# Designing a minibinder for an IDEAL domain-containing protein from Thermincola

Target: MKRTTNLNRKRDFIRWFLGKHQLKSPEAARLLRFILENDHILKKVRFVENIRYYSDAVLISSTDSNTIPYILRLENQYYFDVEEFIHCLTASPPNRLYVWLSFNKDFICSFCPHMQEKSASGSLTRRQIRNLEREITEQILLRESAEQKLLELIDKALDKGSKEEFFRLTHQLKKIQQG

Starting binder: SRIEEIKKAVEEILPEDKSVMAKIAEYFLKRIKDKEEKRELVNFFMDLAITKYGLAEELYEVLMEAMKQ

The predicted pose of the binder on its target:
Amino acid sequence: MKRTTNLNRKRDFIRWFLGKHQLKSPEAARLLRFILENDHILKKVRFVENIRYYSDAVLISSTDSNTIPYILRLENQYYFDVEEFIHCLTASPPNRLYVWLSFNKDFICSFCPHMQEKSASGSLTRRQIRNLEREITEQILLRESAEQKLLELIDKALDKGSKEEFFRLTHQLKKIQQG
Amino acid sequence: SRIEEIKKAVEEILPEDKSVMAKIAEYFLKRIKDKEEKRELVNFFMDLAITKYGLAEELYEVLMEAMKQ
Repeated sequence: MKRTTNLNRKRDFIRWFLGKHQLKSPEAARLLRFILENDHILKKVRFVENIRYYSDAVLISSTDSNTIPYILRLENQYYFDVEEFIHCLTASPPNRLYVWLSFNKDFICSFCPHMQEKSASGSLTRRQIRNLEREITEQILLRESAEQKLLELIDKALDKGSKEEFFRLTHQLKKIQQG
Repeated sequence: SRIEEIKKAVEEILPEDKSVMAKIAEYFLKRIKDKEEKRELVNFFMDLAITKYGLAEELYEVLMEAMKQ
């Protein structure tokens, strides 16, 4: 298969995605159009379905997906402005850019640590799971007030440069979260 | 540095609940005025969101808001 044929397949996939799907954040379409206009960058694009392991990666989500609107990452640095990302991408192109175009309702549960923990206590009914989730949520709300006060004290210890107080308060916060 | 101390404290806490982590992130990011320090802290929380919290939308929204201010 020729390189130009592979490049055309990448181009067709991006065009299909833009034509078939609406983006959760329309400004991200600007990046895809930029890639379509710049074969030097498009050649380096590899499409993936997980960006967790790559220092140079892009996630762009359609409205019918369960993923966040977009992630723009170069050299492990995150960008929240598409034009800034394009500028950096152009100035220092990576060897590969890993692009996840998310659609088809792929769930993000594989990235959610809560789902791994809920099965540890054996066989529970759906009602028992909902009741447990409600109880945990109520305990979190009670803890939230205590944690917010403790975080304020930690911030004050940082401002004063009191290293000993900082470590003491941090330890105290950890105990609240474990208890 | 202040940012390194915040990172260390957050890593010692690492709540299991993603909504609690989002509130911790919001608390610290509201108190950082320097753009470079804010970016460094946002990068730290984004890495946590991906590795520990499964791209939680609530945490992402806090980080996006912090970078737009």

Every structure and outcome here is a computer prediction, not a laboratory measurement.

## Step 1

Problem: The starting binder has no reliable pose, so no contacts can be assigned. With L14A in a loop and Y60L in helix 4, is it predicted to bind more strongly or more weakly?

Solution: More weakly. The variant also lacks a reliable pose, so contacts cannot explain why. The starting binder remains the current lead.

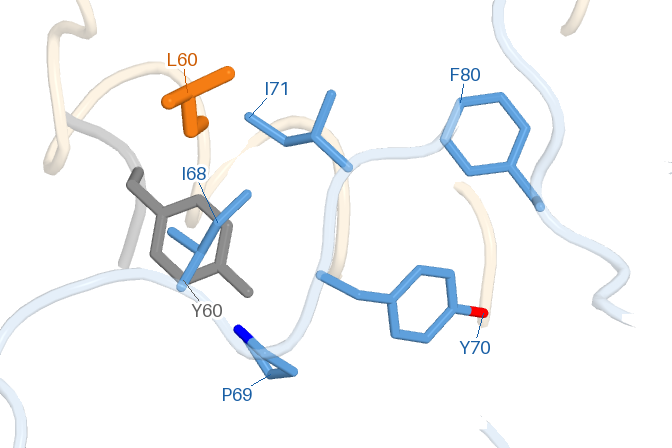
Y60L near target I68, P69, Y70 and F80, with the old side chain gray, the new one orange and target residues blue. Throughout, dashed lines are the polar contacts of just the one model drawn; some don't hold up in repeat predictions, and the text doesn't count them.

## Step 2

Problem: The next variant of the starting binder combines D17N (loop), K18E (helix 2), L55Y (loop) and Y60W (helix 4). Does predicted binding improve?

Solution: Yes, and this becomes the current lead. Binder Y55 hydrogen-bonds to target N50 and nestles against L59, I68, I71 and W100. Binder W60 lies against target I68, P69, Y70 and F80 and hydrogen-bonds to the Y70 backbone. The other two swaps make no lasting contact, so the aromatic rings probably anchor the binder, though no swap is tested alone.

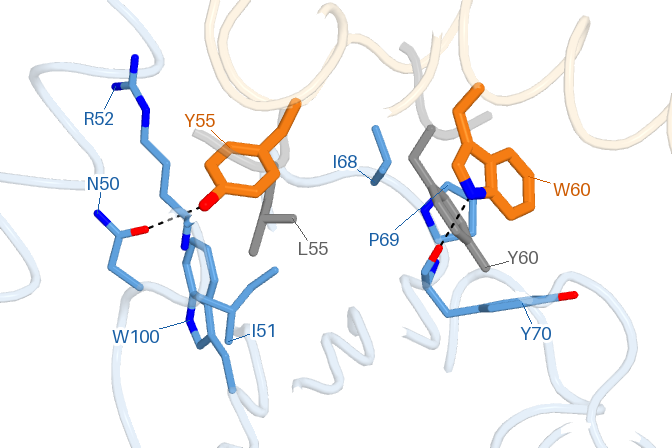
L55Y and Y60W with target N50, I68, P69, Y70 and W100.

## Step 3

Problem: Y55T replaces the binder's new tyrosine, and E57W a helix 4 glutamate that pairs with target K24 and touches P69. E12D (helix 1) and Y53H (loop) alter residues without stable contacts. Can this variant out-bind the current lead in the model?

Solution: No, it falls short. The pose moves, and binder W57 meets target K24, I68 and P69, but T55 holds nothing and W60 loses target F80. Threonine is probably too small to replace the ring, though other swaps may contribute.

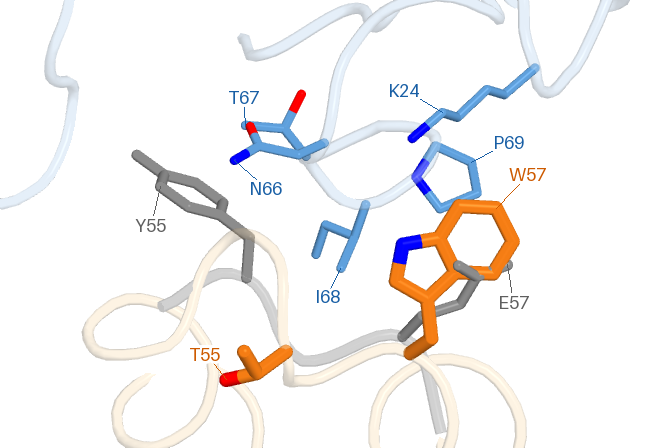
Y55T and E57W near target K24, I68 and P69, with the old binder overlaid on the new pose.

## Step 4

Problem: Binder W60 covers target I68, P69, Y70 and F80. How does W60R look for predicted binding?

Solution: Very poor, and no reliable pose remains. A flexible, charged arginine presumably cannot replace a broad ring on this hydrophobic patch.

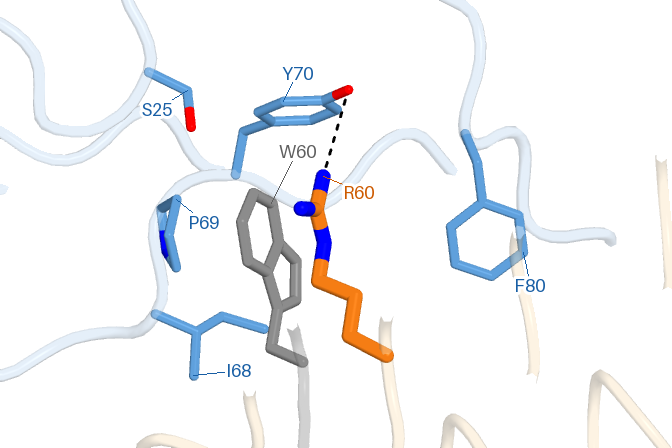
W60R with target I68, P69, Y70 and F80.

## Step 5

Problem: In binder helix 3, D47 hydrogen-bonds to target Y78, while I50 rests against target R52, I71 and Y78. Do D47N and I50L impair predicted binding?

Solution: Yes, severely, and the model no longer settles on a pose. Both swaps are conservative, suggesting that charge or shape matters closely around target Y78.

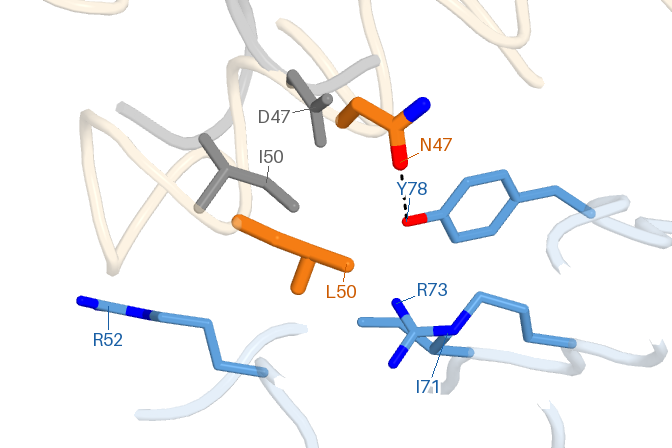
D47N and I50L with target R52, I71 and Y78.

## Step 6

Problem: Also in helix 3, binder R39 forms a salt bridge with target E84 and a hydrogen bond to the Y78 backbone. Binder T51 leans on target R52, with a backbone hydrogen bond. Do R39E and T51S make a stronger or weaker predicted binder?

Solution: Much weaker, with no dependable pose. The new glutamate plausibly repels target E84, while serine offers less packing surface. Their effects cannot be separated.

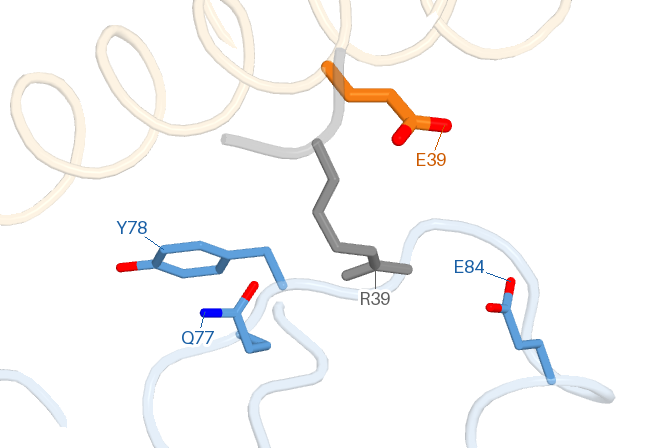
R39E with target Q77, Y78 and E84.

## Step 7

Problem: T51Q changes the binder's threonine beside target R52. N17D (loop), V20F (helix 2) and K52S (helix 3) change residues without stable contacts. Is this a predicted improvement?

Solution: No, a regression, and the pose becomes uncertain. Losing the threonine may matter, as in step 6, but neither step isolates it.

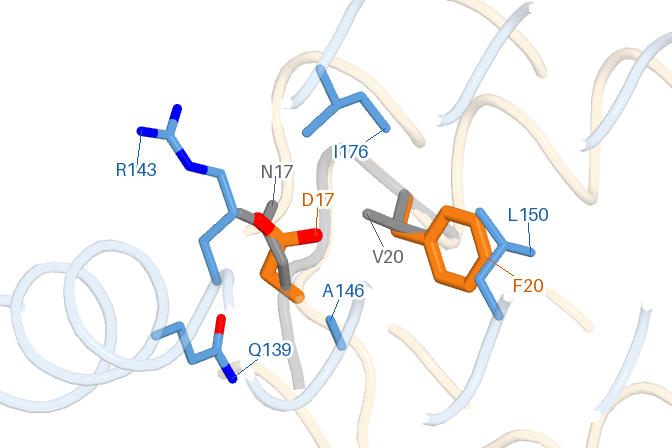
V20F and N17D overlaid on the earlier pose, near target R143, A146, L150 and I176.

## Step 8

Problem: D47H alone replaces the binder aspartate that hydrogen-bonds to target Y78. Is the variant expected to out-bind the current lead?

Solution: No, it falls far short and has no reliable pose. Together with step 5, this suggests that a small, negatively charged hydrogen-bond acceptor suits this spot.

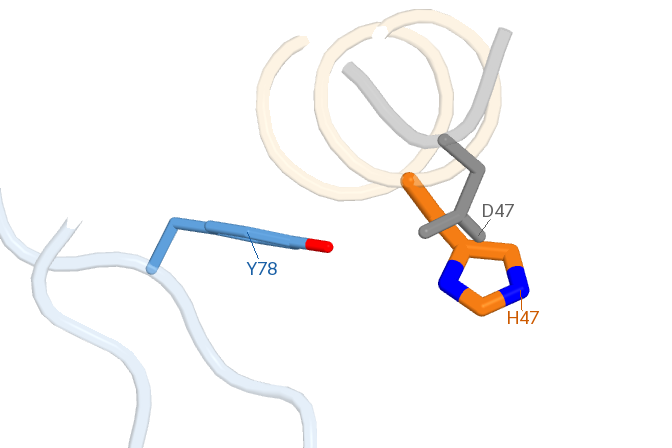
D47H beside target Y78.

## Step 9

Problem: Binder M64, in helix 4, touches target Y70 and F80. How does M64K look for predicted binding?

Solution: Promising: binding improves, and this becomes the current lead. In a shifted pose, the lysine still touches target F80 and forms a salt bridge with target E27. It likely suits the patch's edge by combining a hydrocarbon stem with a charged tip.

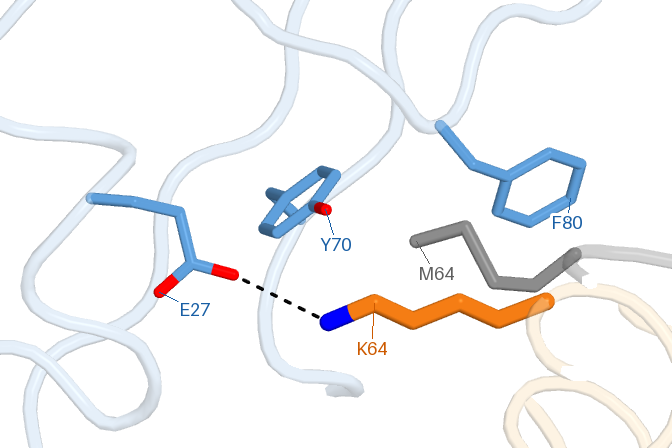
M64K with target E27, Y70 and F80.

## Step 10

Problem: Binder L14 (loop) grazes target Q177. In binder helix 2, Y27 grazes target D155 and R31 pairs with target D159. Binder V42 (helix 3) touches target F80. Do L14F, Y27E, R31G and V42E impair predicted binding?

Solution: Yes, badly, leaving no trustworthy pose. Possible causes include a lost salt bridge, a helix loosened by glycine, and new negative charges beside acidic or hydrophobic target residues.

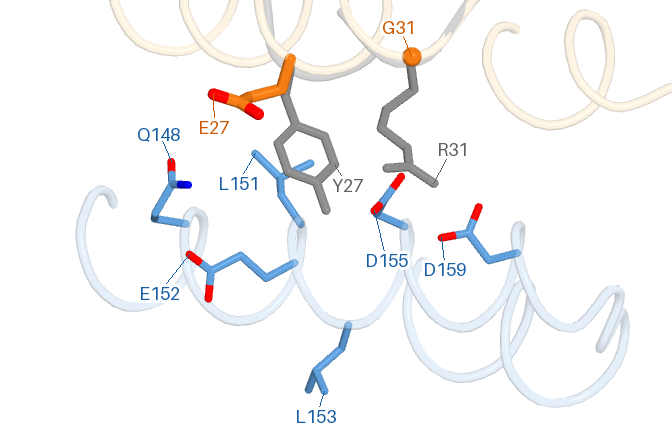
Y27E and R31G overlaid on the earlier pose, near target L151, D155 and D159.

## Step 11

Problem: L14N alone changes the binder's loop leucine that brushes target Q177. Is predicted binding stronger or weaker?

Solution: Neither, it is about on par, and the current lead stays. Asparagine makes no lasting contact, so the leucine's light touch probably contributes little.

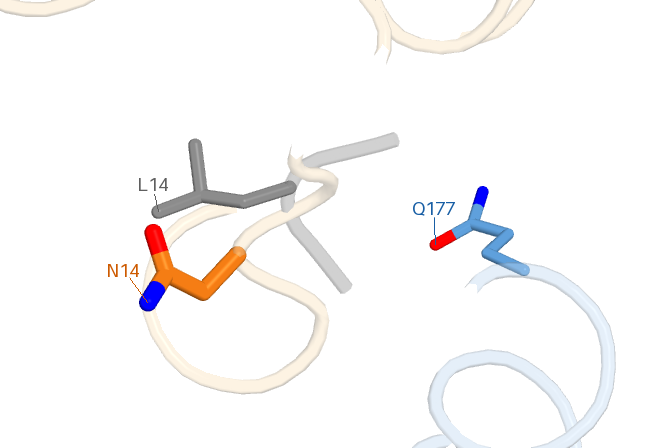
L14N near target Q177.

## Step 12

Problem: Binder E12, in helix 1, only skims target K174. Does E12L improve predicted binding?

Solution: No, it is neither better nor worse, and the swap is not kept. Binder L12 makes a backbone hydrogen bond to target K174, which needs no particular side chain. Binder P15 and F28 reach target Q177 and L158 respectively, without evident benefit.

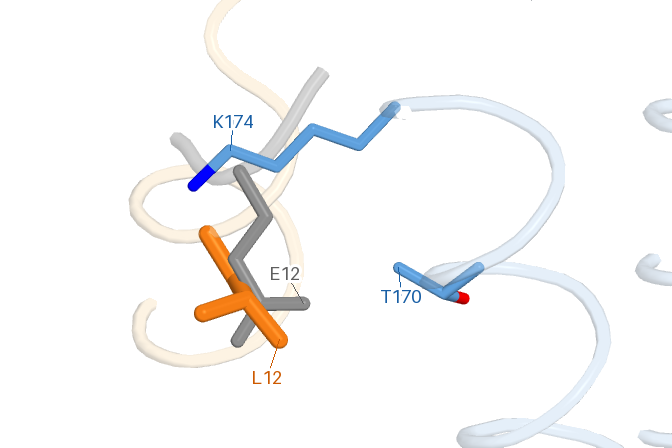
E12L with target T170 and K174.

## Step 13

Problem: Binder M46, in helix 3, sits against target I71, Y78 and F80. Can M46Q beat the current lead in predicted binding?

Solution: No, it falls behind. Glutamine retains only target Y78, probably because its polar amide suits this hydrophobic cluster poorly. New salt bridges from binder R2 to target D155 and D159 do not compensate.

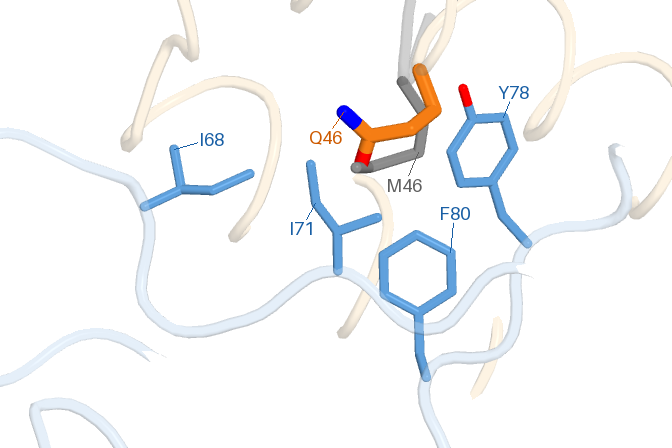
M46Q with target I71, Y78 and F80.

## Step 14

Problem: Binder G54, in the loop after helix 3, has no stable target contact. What is the predicted outlook for G54D?

Solution: Good: binding improves, giving a new current lead. The aspartate forms a salt bridge with target R52, and binder I50 gains a backbone hydrogen bond to that arginine. The added charge probably secures this loop.

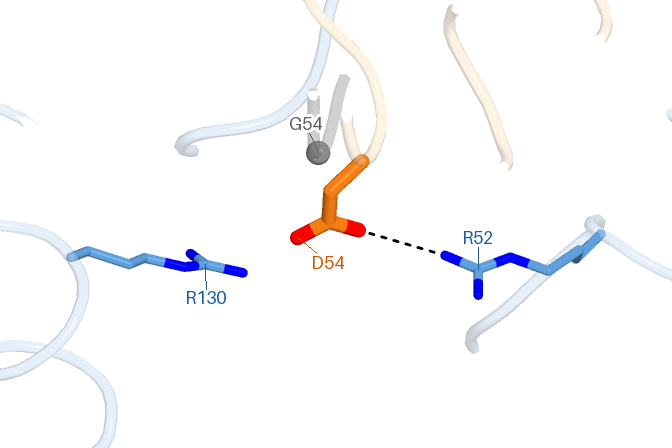
G54D with target R52 and R130.

## Step 15

Problem: In binder helix 4, E57 pairs with target K24 and touches I68 and P69, while L63 touches target F80. Do E57L and L63A impair predicted binding?

Solution: No, they improve it, and both enter the current lead. Binder L57 keeps only target I68, and A63 still reaches target F80. Binder Y55 gains packing against target I68, while M46 loses target I71. A snugger hydrophobic fit may outweigh the lost salt bridge, but neither swap can be credited alone.

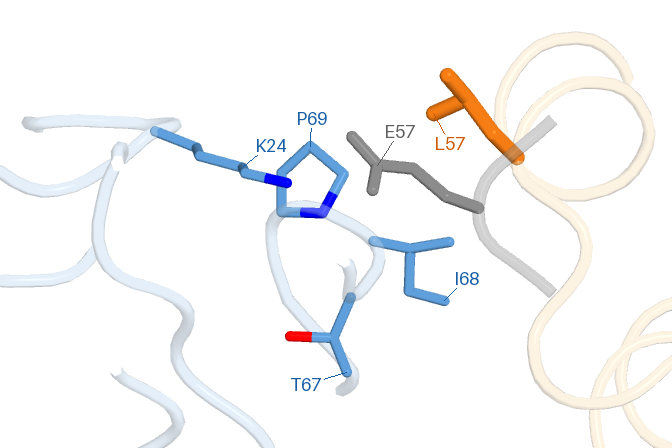
E57L with target K24, I68 and P69.

## Step 16

Problem: Binder A56, in the loop before helix 4, just brushes target I68. Is A56K predicted to bind more strongly or more weakly?

Solution: More weakly, so it is dropped. Lysine likewise only brushes target I68. Binder M46 and L57 regain target I71 and P69, but both polar links from step 14 disappear, as does binder V20's contact with target L173. The longer, charged side chain may unsettle the loop.

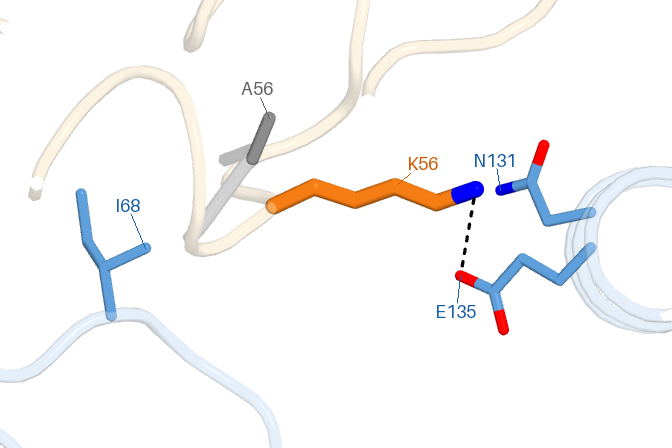
A56K near target I68, N131 and E135, with the old binder overlaid on the new pose.

## Step 17

Problem: Binder R39 bonds to target E84 and the Y78 backbone. Does R39F represent a predicted improvement?

Solution: No, a setback. Phenylalanine rests against target Q77 but can make neither polar bond, which likely explains the decline. Elsewhere, the binder gains contacts with target E147 and D155 and loses those with K163 and F166.

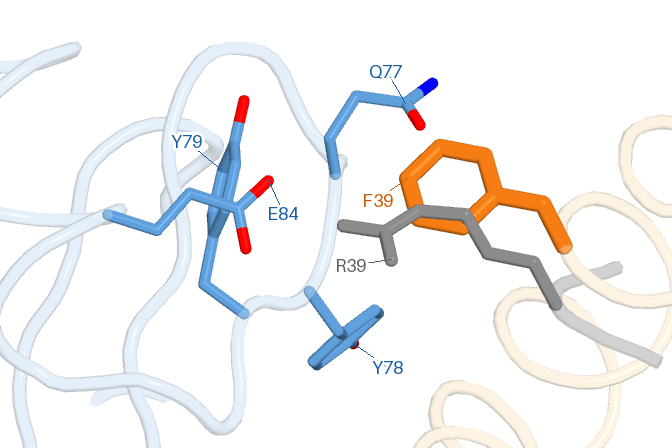
R39F with target Q77, Y78 and E84.

## What this target wants

The best design comes from step 15 and carries D17N, K18E, G54D, L55Y, E57L, Y60W, L63A and M64K. It has a confidently modelled interface and is predicted to bind far better than the starting binder.

Final binder: SRIEEIKKAVEEILPENESVMAKIAEYFLKRIKDKEEKRELVNFFMDLAITKYDYALELWEVAKEAMKQ

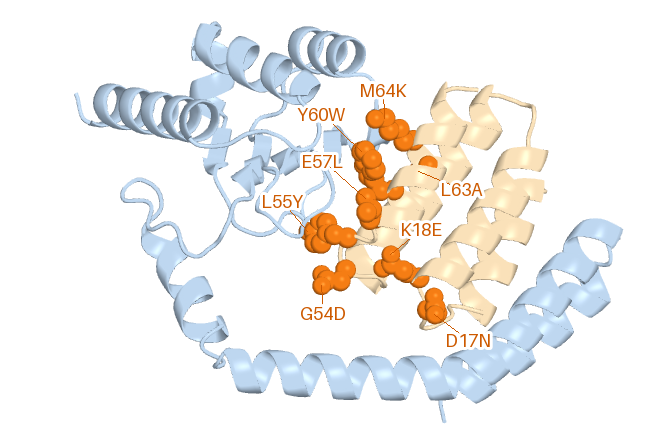
The final complex, with the target pale blue, the binder pale orange and side chains that differ from the start as orange spheres.

The predictions favor large aromatics on the target's hydrophobic surface: binder Y55 against target L59, I68, I71 and W100, and binder W60 against target I68, P69, Y70 and F80. Nonpolar side chains at binder positions 42, 46, 50, 57 and 63 complete this core.

Around it, they favor matched polar partners: binder R39 for target E84, D47 for target Y78, D54 for target R52 and K64 for target E27. Binder helices 1 and 2 also contact target helix residues such as L158, F166 and F167, though their preferences are less well tested.

The modelled outcomes argue against a charge at binder position 60, a polar residue at 46, lysine at 56, and replacing R39 or D47.